A minibinder against the methyltransferase RsmD

A leucine on the face of a target helix stood out at this site: the starting binder surrounded it with side chains, and lysines flanked it in the sequence. The target was the 16S rRNA (guanine(966)-N(2))-methyltransferase RsmD from Mycoplasmatota, and the binder was a three-helix protein of 64 residues. All structures and binding effects described here were computed, not measured in a laboratory.

Target sequence: MLRITSGKYRNIRIEQPDKAITRASSEKLREAVFSSIAFDLENTVFLDLFSGSGAFGFEAISRGCKKAIMVEKNKQAYKIILLNKLKIKDSNISTFNADALSFLFKYKGEPLDFIFIDPPYNQFHLYDECMQQLFLLKLIHKNSVIITESDQLIESINNYTNYKTKKYGISFLQYWNVNISK

Starting binder: MSEMRRELEDMFREFGYGEYDKLSDAQQAQVYERFEARVDAMGKQAVSLAQADRMINEVIAEVA

A model of the two together, with the target as the first chain:
């Protein structure tokens, strides 16, 4: 059972996908992420790029981001996102049943302020590929924060600086800024 | 028609719930409204896939 932990929709319970489909979201991990960015969420666009149940996106909108975007490729997991979205009823939530790289290529919205990247652990190439797309397509800015969750430390990614790293069990949370001159 | 309603109706068609596709436009609107009301009645409790499937099929039967 997953729960929104703070904000406008706190204590609303959301369903999670079958474990065979997606990895379960840790409440402790979600609290760690949002505790670190809480003061910066107002008026921001939050992208949950490998959304699963939508737990991170729903938490972001609950805690006051302007818009939460949730991308999920798997149709069964996406069905769960829609059921959770119907329950929350916030018009600032946008959801997409799409491949993450395809979504980024087609994105024409506002600049992204926070991007959460948590692909399947057996697809380690996606961290670099998604972050290079964000950079090359100019979807982010100098103050954007990219947050990666992985089971292996990501040593470096060209055009980014890893400025904070936290470990929770087997998970690494890494926080990145894009290297754009003033 | 709202973005949420459109997305949910697309889901109904994709996952093949009962005789949904044979309903009139007005009946499909009622399915959406009644299903939303059932989800709202759950309050802060999660709605499982199994519960949602049962509710959708029950609502379709009510409207048909």
């Amino acid at each position: 059972m997953l729960r929104i932990t703070s904000g406008k929709y706190r204590n609303i319970r959301i369903e999670q996908p079958d474990k065979a489909i997606t990895r379960a979201s840790s409440e402790k991990l979600r609290e760690a992420v949002f505790s670190s960015i809480a003061f910066d969420l107002e008026n921001t666009v939050f992208l949950d790029l490998f959304s699963g149940s939508g737990a991170f996106g729903f938490e972001a909108i609950s805690r006051g981001c302007k818009k939460a975007i949730m991308v999920e490729k798997n149709k069964q997991a996406y069905k769960i996102i829609l059921l959770n979205k119907l329950k929350i009823k916030d018009s600032n939530i946008s959801t997409f049943n799409a491949d993450a790289l395809s979504f980024l290529f087609k994105y024409k919205g506002e600049p992204l302020d926070f991007i959460f990247i948590d692909p399947p652990y057996n697809q380690f190439h996606l961290y670099d590929e998604c972050m290079q797309q964000l950079f090359l397509l100019k979807l982010i800015h100098k103050n954007s924060v990219i947050i990666t969750e992985s089971d292996q430390l990501i040593e470096s990614i060209n055009n980014y600086t890893n400025y904070k790293t936290k470990k929770y069990g087997i998970s690494f949370l890494q926080y990145w800024n894009v290297n754009i001159s003033k | 028609m709202s973005e949420m309603r459109r997305e949910l109706e697309d889901m109904f068609r994709e996952f093949g719930y009962g005789e949904y596709d044979k309903l009139s436009d007005a009946q499909q609107a009622q399915v959406y409204e009644r299903f939303e009301a059932r989800v709202d009645a759950m309050g802060k409790q999660a709605v499982s896939l199994a519960q949602a499937d049962r509710m959708i099929n029950e609502v379709i039967a009510e409207v048909a």

That leucine, L86, formed a hydrophobic patch with target L82 and L83, bordered by K79, K85, K87 and K89. The binder's helices covered the patch, while the loop between helices 2 and 3 met the target strand around R13. Each variant was made from the best design so far, the parent, and compared with it.

E7R+D53L was predicted to be severely damaging. Binder E7, in helix 1, had formed a salt bridge with target K85, and D53, in helix 3, with target K79. Removing both acids probably suited this lysine-rich surface poorly, but the variant could not be placed reliably, and neither substitution was tested alone.

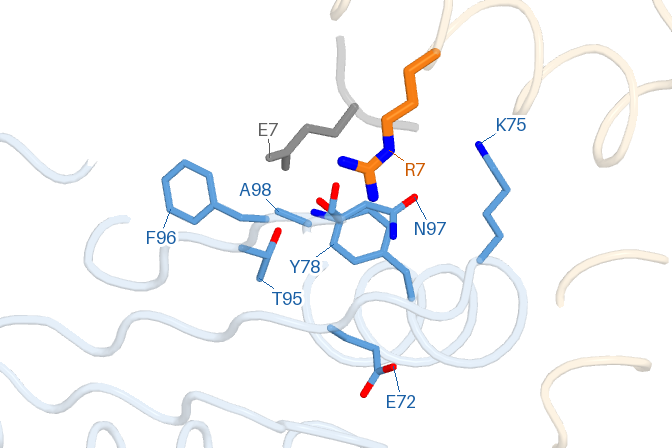
E7R laid onto the parent's pose near target Y78 and T95, with the old side chain gray, the new one orange and target residues blue. Dashes in these pictures mark polar contacts in a single prediction; some don't hold up in repeat predictions, and the text doesn't count them.

G43K+A52L was also strongly damaging in the prediction. In the loop, the new lysine kept glycine's backbone hydrogen bond to target K87 and added packing against it. In helix 3, the leucine lay against target K79, where alanine had touched L83, and binder F35 lost L83 too. Either position may have needed a small residue.

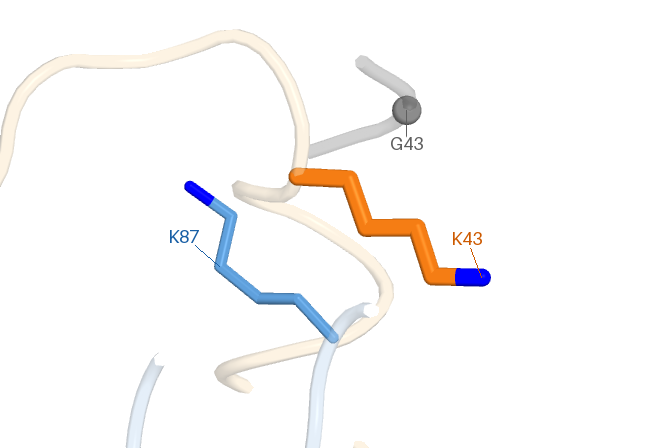
G43K beside target K87.

E36D was predicted to be tolerated, with no real change, and was not kept. The shorter acid in helix 2 still touched target L86 and paired with K89, so the extra length of glutamate seemed dispensable.

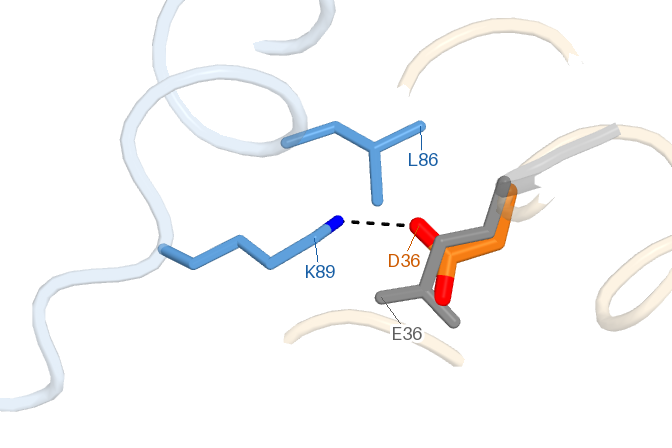
E36D with target L86 and K89.

For V47H, the predicted effect was severely damaging. This loop valine had only grazed target E15, yet histidine left the binder without a dependable placement. The contacts did not explain the loss; perhaps valine supported the loop's shape.

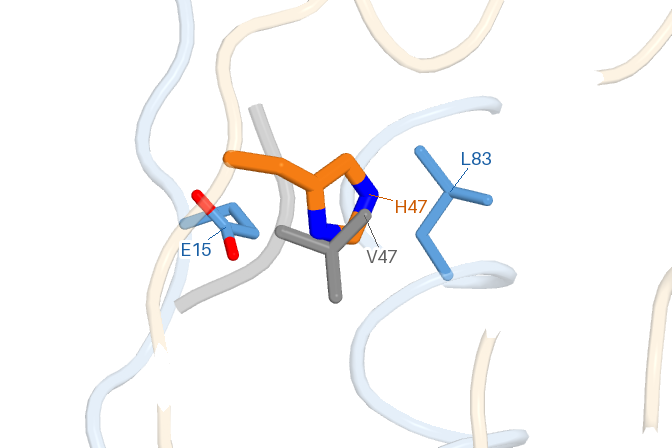
V47H near target E15 and L83.

E7K was predicted to be damaging. Lysine stayed against target L82 and gained hydrogen bonds to T95, including its backbone, but gave up the salt bridge to K85. Those bonds apparently did not compensate for putting a positive charge near a target lysine.

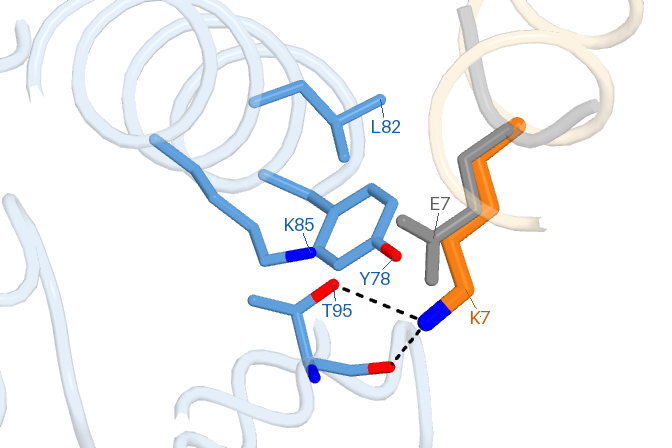
E7K among target Y78, L82, K85 and T95.

A46I came out as strongly damaging in the prediction. The loop alanine had rested against target R13, I14 and E15. Isoleucine reached target M1 but lost I14, while binder K44 lost its contact with target N11, V39 with K87, and Y32 with L86. The branched side chain was probably too bulky for the loop to sit close to the strand.

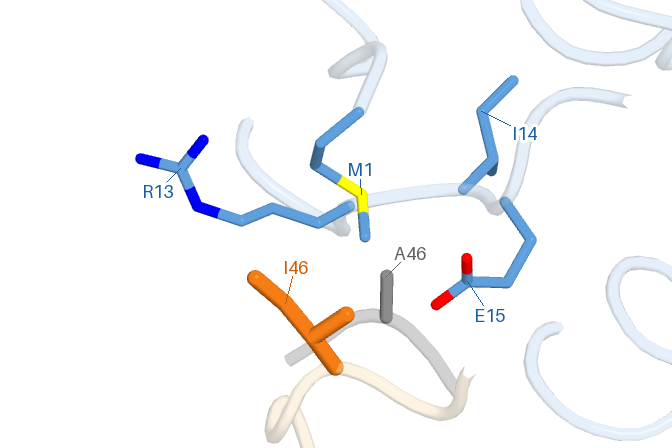
A46I with target M1, R13, I14 and E15.

E7Q+K44N was predicted to be advantageous and became the parent. Glutamine, whose neutral amide can both donate and accept hydrogen bonds, bonded to target Y78, K85 and T95 while staying against L82. Nearby, binder E3 gained a salt bridge to K85. In the loop, asparagine preserved the packing on target N11 and I12 and the backbone pairing with R13. The new contacts pointed toward Q7, but shedding the positive charge at 44 may also have helped, and the effects were not separated.

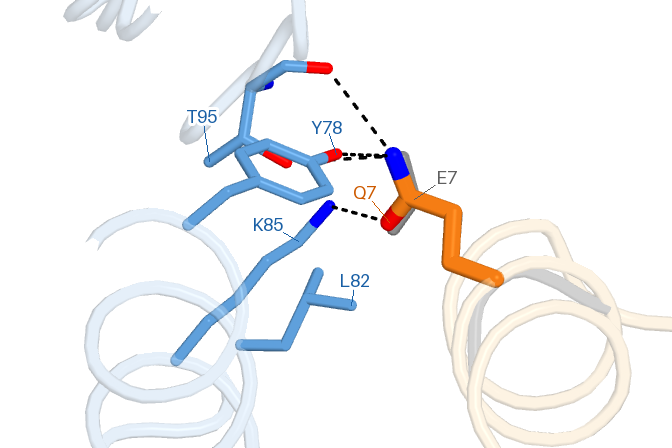
E7Q among target Y78, L82, K85 and T95.

E14H+A46E was predicted to be severely damaging. In helix 1, histidine gave up the salt bridge to target K75 and hardly reached that residue. In the loop, glutamate replaced a closely packed alanine and brought a negative charge near target E15. The binder shifted, losing the backbone hydrogen bonds from G43 to target K87 and from N44 to target R13. Repulsion and crowding at 46 were plausible causes, though the lost salt bridge may have contributed.

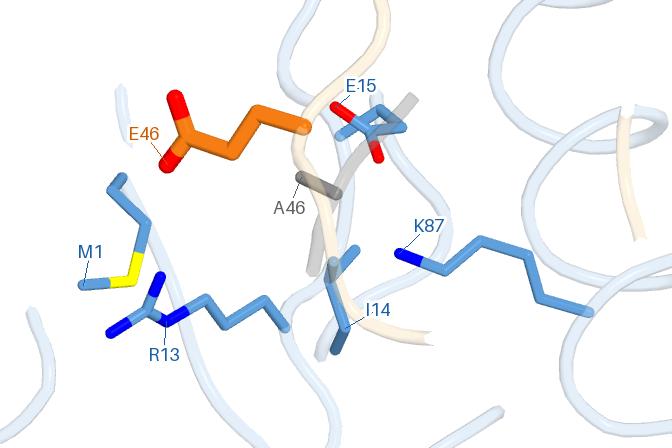
A46E with target M1, R13, I14, E15 and K87.

For L8Y+E36K, the predicted effect was damaging. Leucine in helix 1 had touched target L86; tyrosine lay against both L82 and L86 and hydrogen-bonded to their backbones, but binder M4 lost both leucines and E3 lost its salt bridge. Lysine at 36 kept the contact with target L86 and forfeited the pairing with K89. Either the charge reversal or the disturbed packing of helix 1 could have been responsible.

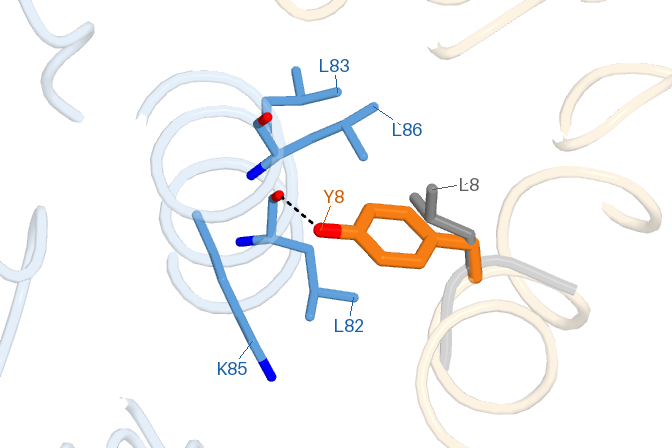
L8Y beside target L82, L83, K85 and L86.

L8A was predicted to be strongly damaging. Alanine no longer reached target L86 and only brushed L82. Binder M4 also lost L82, and the hydrogen bonds from Y17 to target K79 and from G43 to target K87 disappeared. Despite some new packing elsewhere, the patch seemed to need a substantial hydrophobic side chain here.

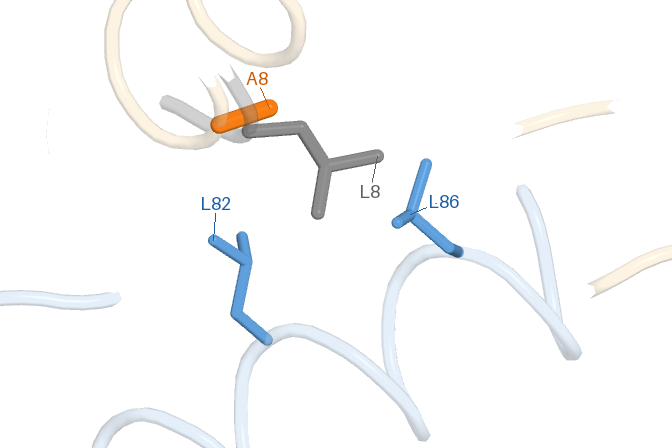
L8A with target L82 and L86.

L49T, in helix 3, was severely damaging in the prediction. Leucine had spanned target K79 and I80, whereas threonine kept only I80. The stem of a lysine offers hydrophobic surface, and the shorter, more polar threonine probably left it uncovered.

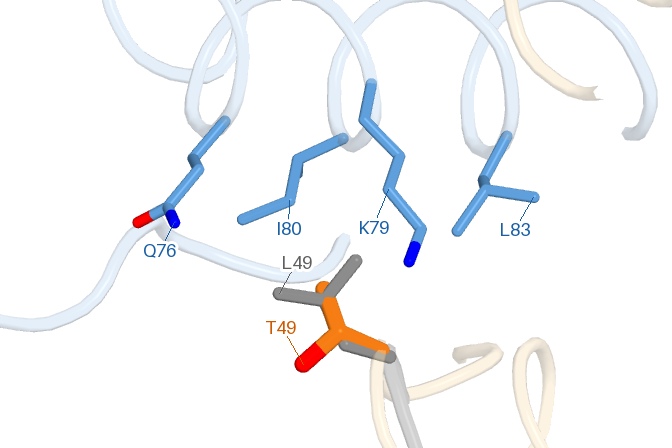
L49T near target Q76, K79, I80 and L83.

L8F was predicted to be tolerated, leaving things about level, and the parent kept its leucine. The ring extended the contact from target L86 to L82 and L83, and binder Y32 regained L86. However, binder M4 lost target L82 and E3 lost its salt bridge to K85, so the gains and losses may have cancelled.

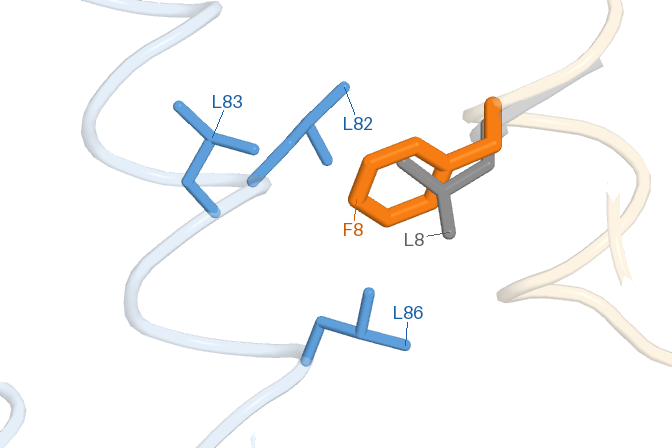
L8F with target L82, L83 and L86.

Q45D was predicted to be advantageous and was carried forward with E7Q+K44N. Aspartate made the same backbone hydrogen bond to target K87 as the loop glutamine had, so the contacts did not account for the gain. A negative charge may have suited the neighbourhood of target R13 and K87, or aspartate may have steadied the loop.

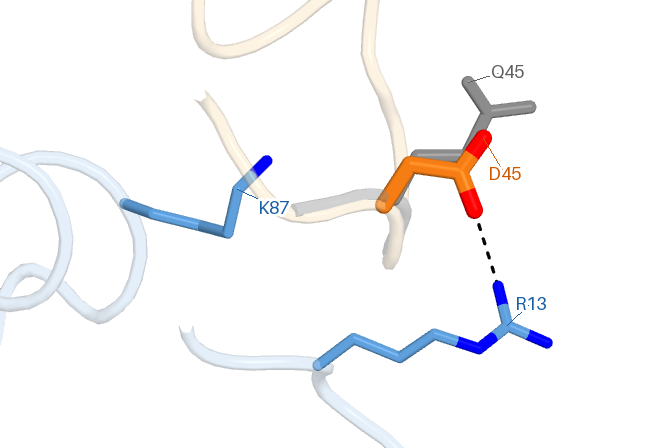
Q45D near target R13 and K87.

With A46L, the predicted effect was strongly damaging. Leucine still touched target R13, I14 and E15, though no longer M1. Binder N44 lost its backbone pairing with target R13 and bonded to K87 instead, while V39 and G43 lost their contacts with K87. Like isoleucine and glutamate, leucine was probably too large for the space alanine occupied.

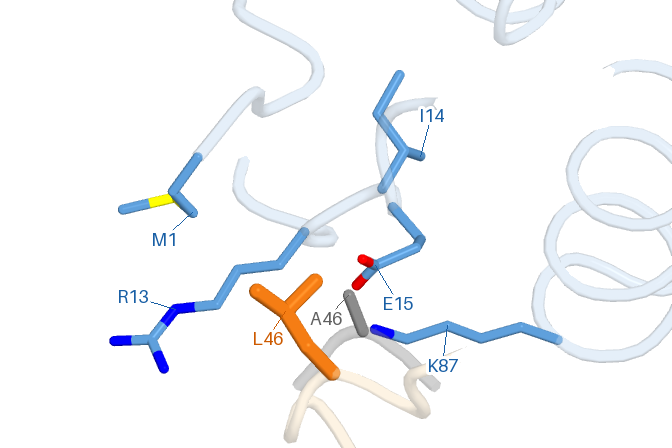
A46L with target M1, R13, I14, E15 and K87.

V39A+V47D was predicted to be severely damaging. Binder V39, in helix 2, had lain against target L86 and K87, while V47 had only skimmed E15, L83 and K87. No trustworthy arrangement of the complex emerged. Lost packing at 39, an acid near target E15 or an altered loop shape could each have contributed.

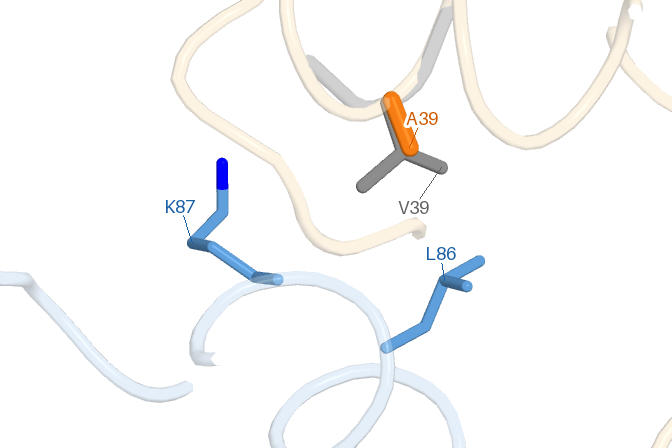
V39A laid onto the parent's pose beside target L86 and K87.

M4E+M42N was strongly damaging in the prediction. Methionine at 4, in helix 1, had covered target L82, K85 and L86; glutamate formed a salt bridge with K85 but left both leucines. Position 42, in helix 2, scarcely met target K87 before or after, and binder A46 lost target R13. A charge pair was probably a poor exchange for hydrophobic cover, although M42N may also have disturbed the binder.

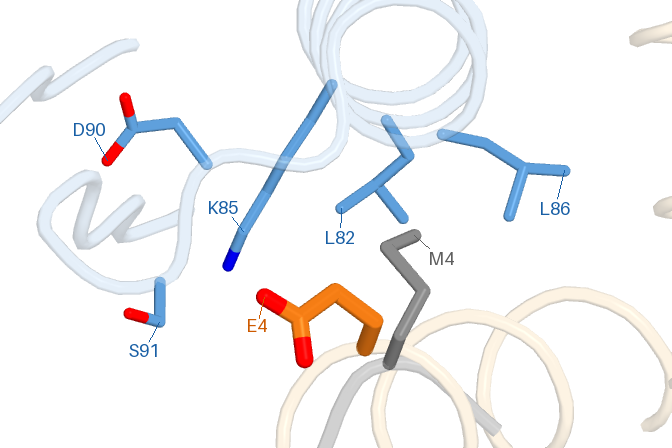
M4E near target L82, K85, L86, D90 and S91.

The best design overall was E7Q+K44N+Q45D, predicted to improve on the starting binder and modelled with a confident interface.

Final binder: MSEMRRQLEDMFREFGYGEYDKLSDAQQAQVYERFEARVDAMGNDAVSLAQADRMINEVIAEVA

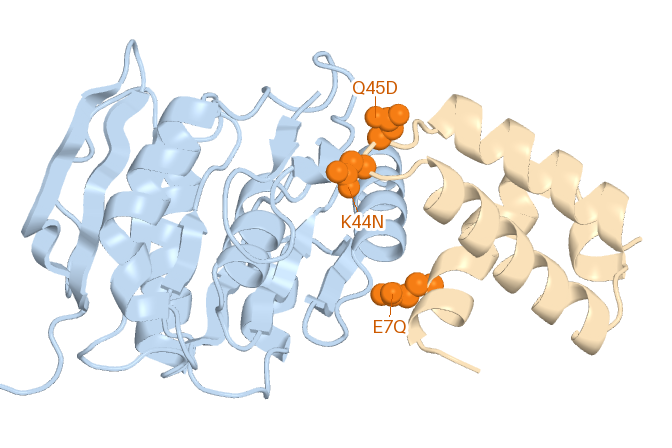
The final complex, with the target pale blue, the binder pale orange and the side chains of E7Q+K44N+Q45D as orange spheres.

The predictions favored a binder that covered target L82, L83 and L86 with hydrophobic side chains, supplied by M4, L8, M11, Y32, F35, V39 and A52, with L49 spanning target K79 and I80. Binder position 8 accepted leucine or phenylalanine, but alanine there and threonine at 49 were costly. Around the patch, binder acids at 3, 14, 36 and 40 met target lysines, with either acid serving at 36. The favored design also had glutamine at 7, bonding to target Y78, K85 and T95.

In the binder's loop, the predictions favored keeping G43, A46 and V47, alongside asparagine at 44 and aspartate at 45, with the backbone hydrogen bonds to target R13 and K87 intact. They argued against enlarging position 46, putting polar residues at 47, stripping hydrophobic cover from the leucine patch, and turning the acids that faced target lysines into basic residues.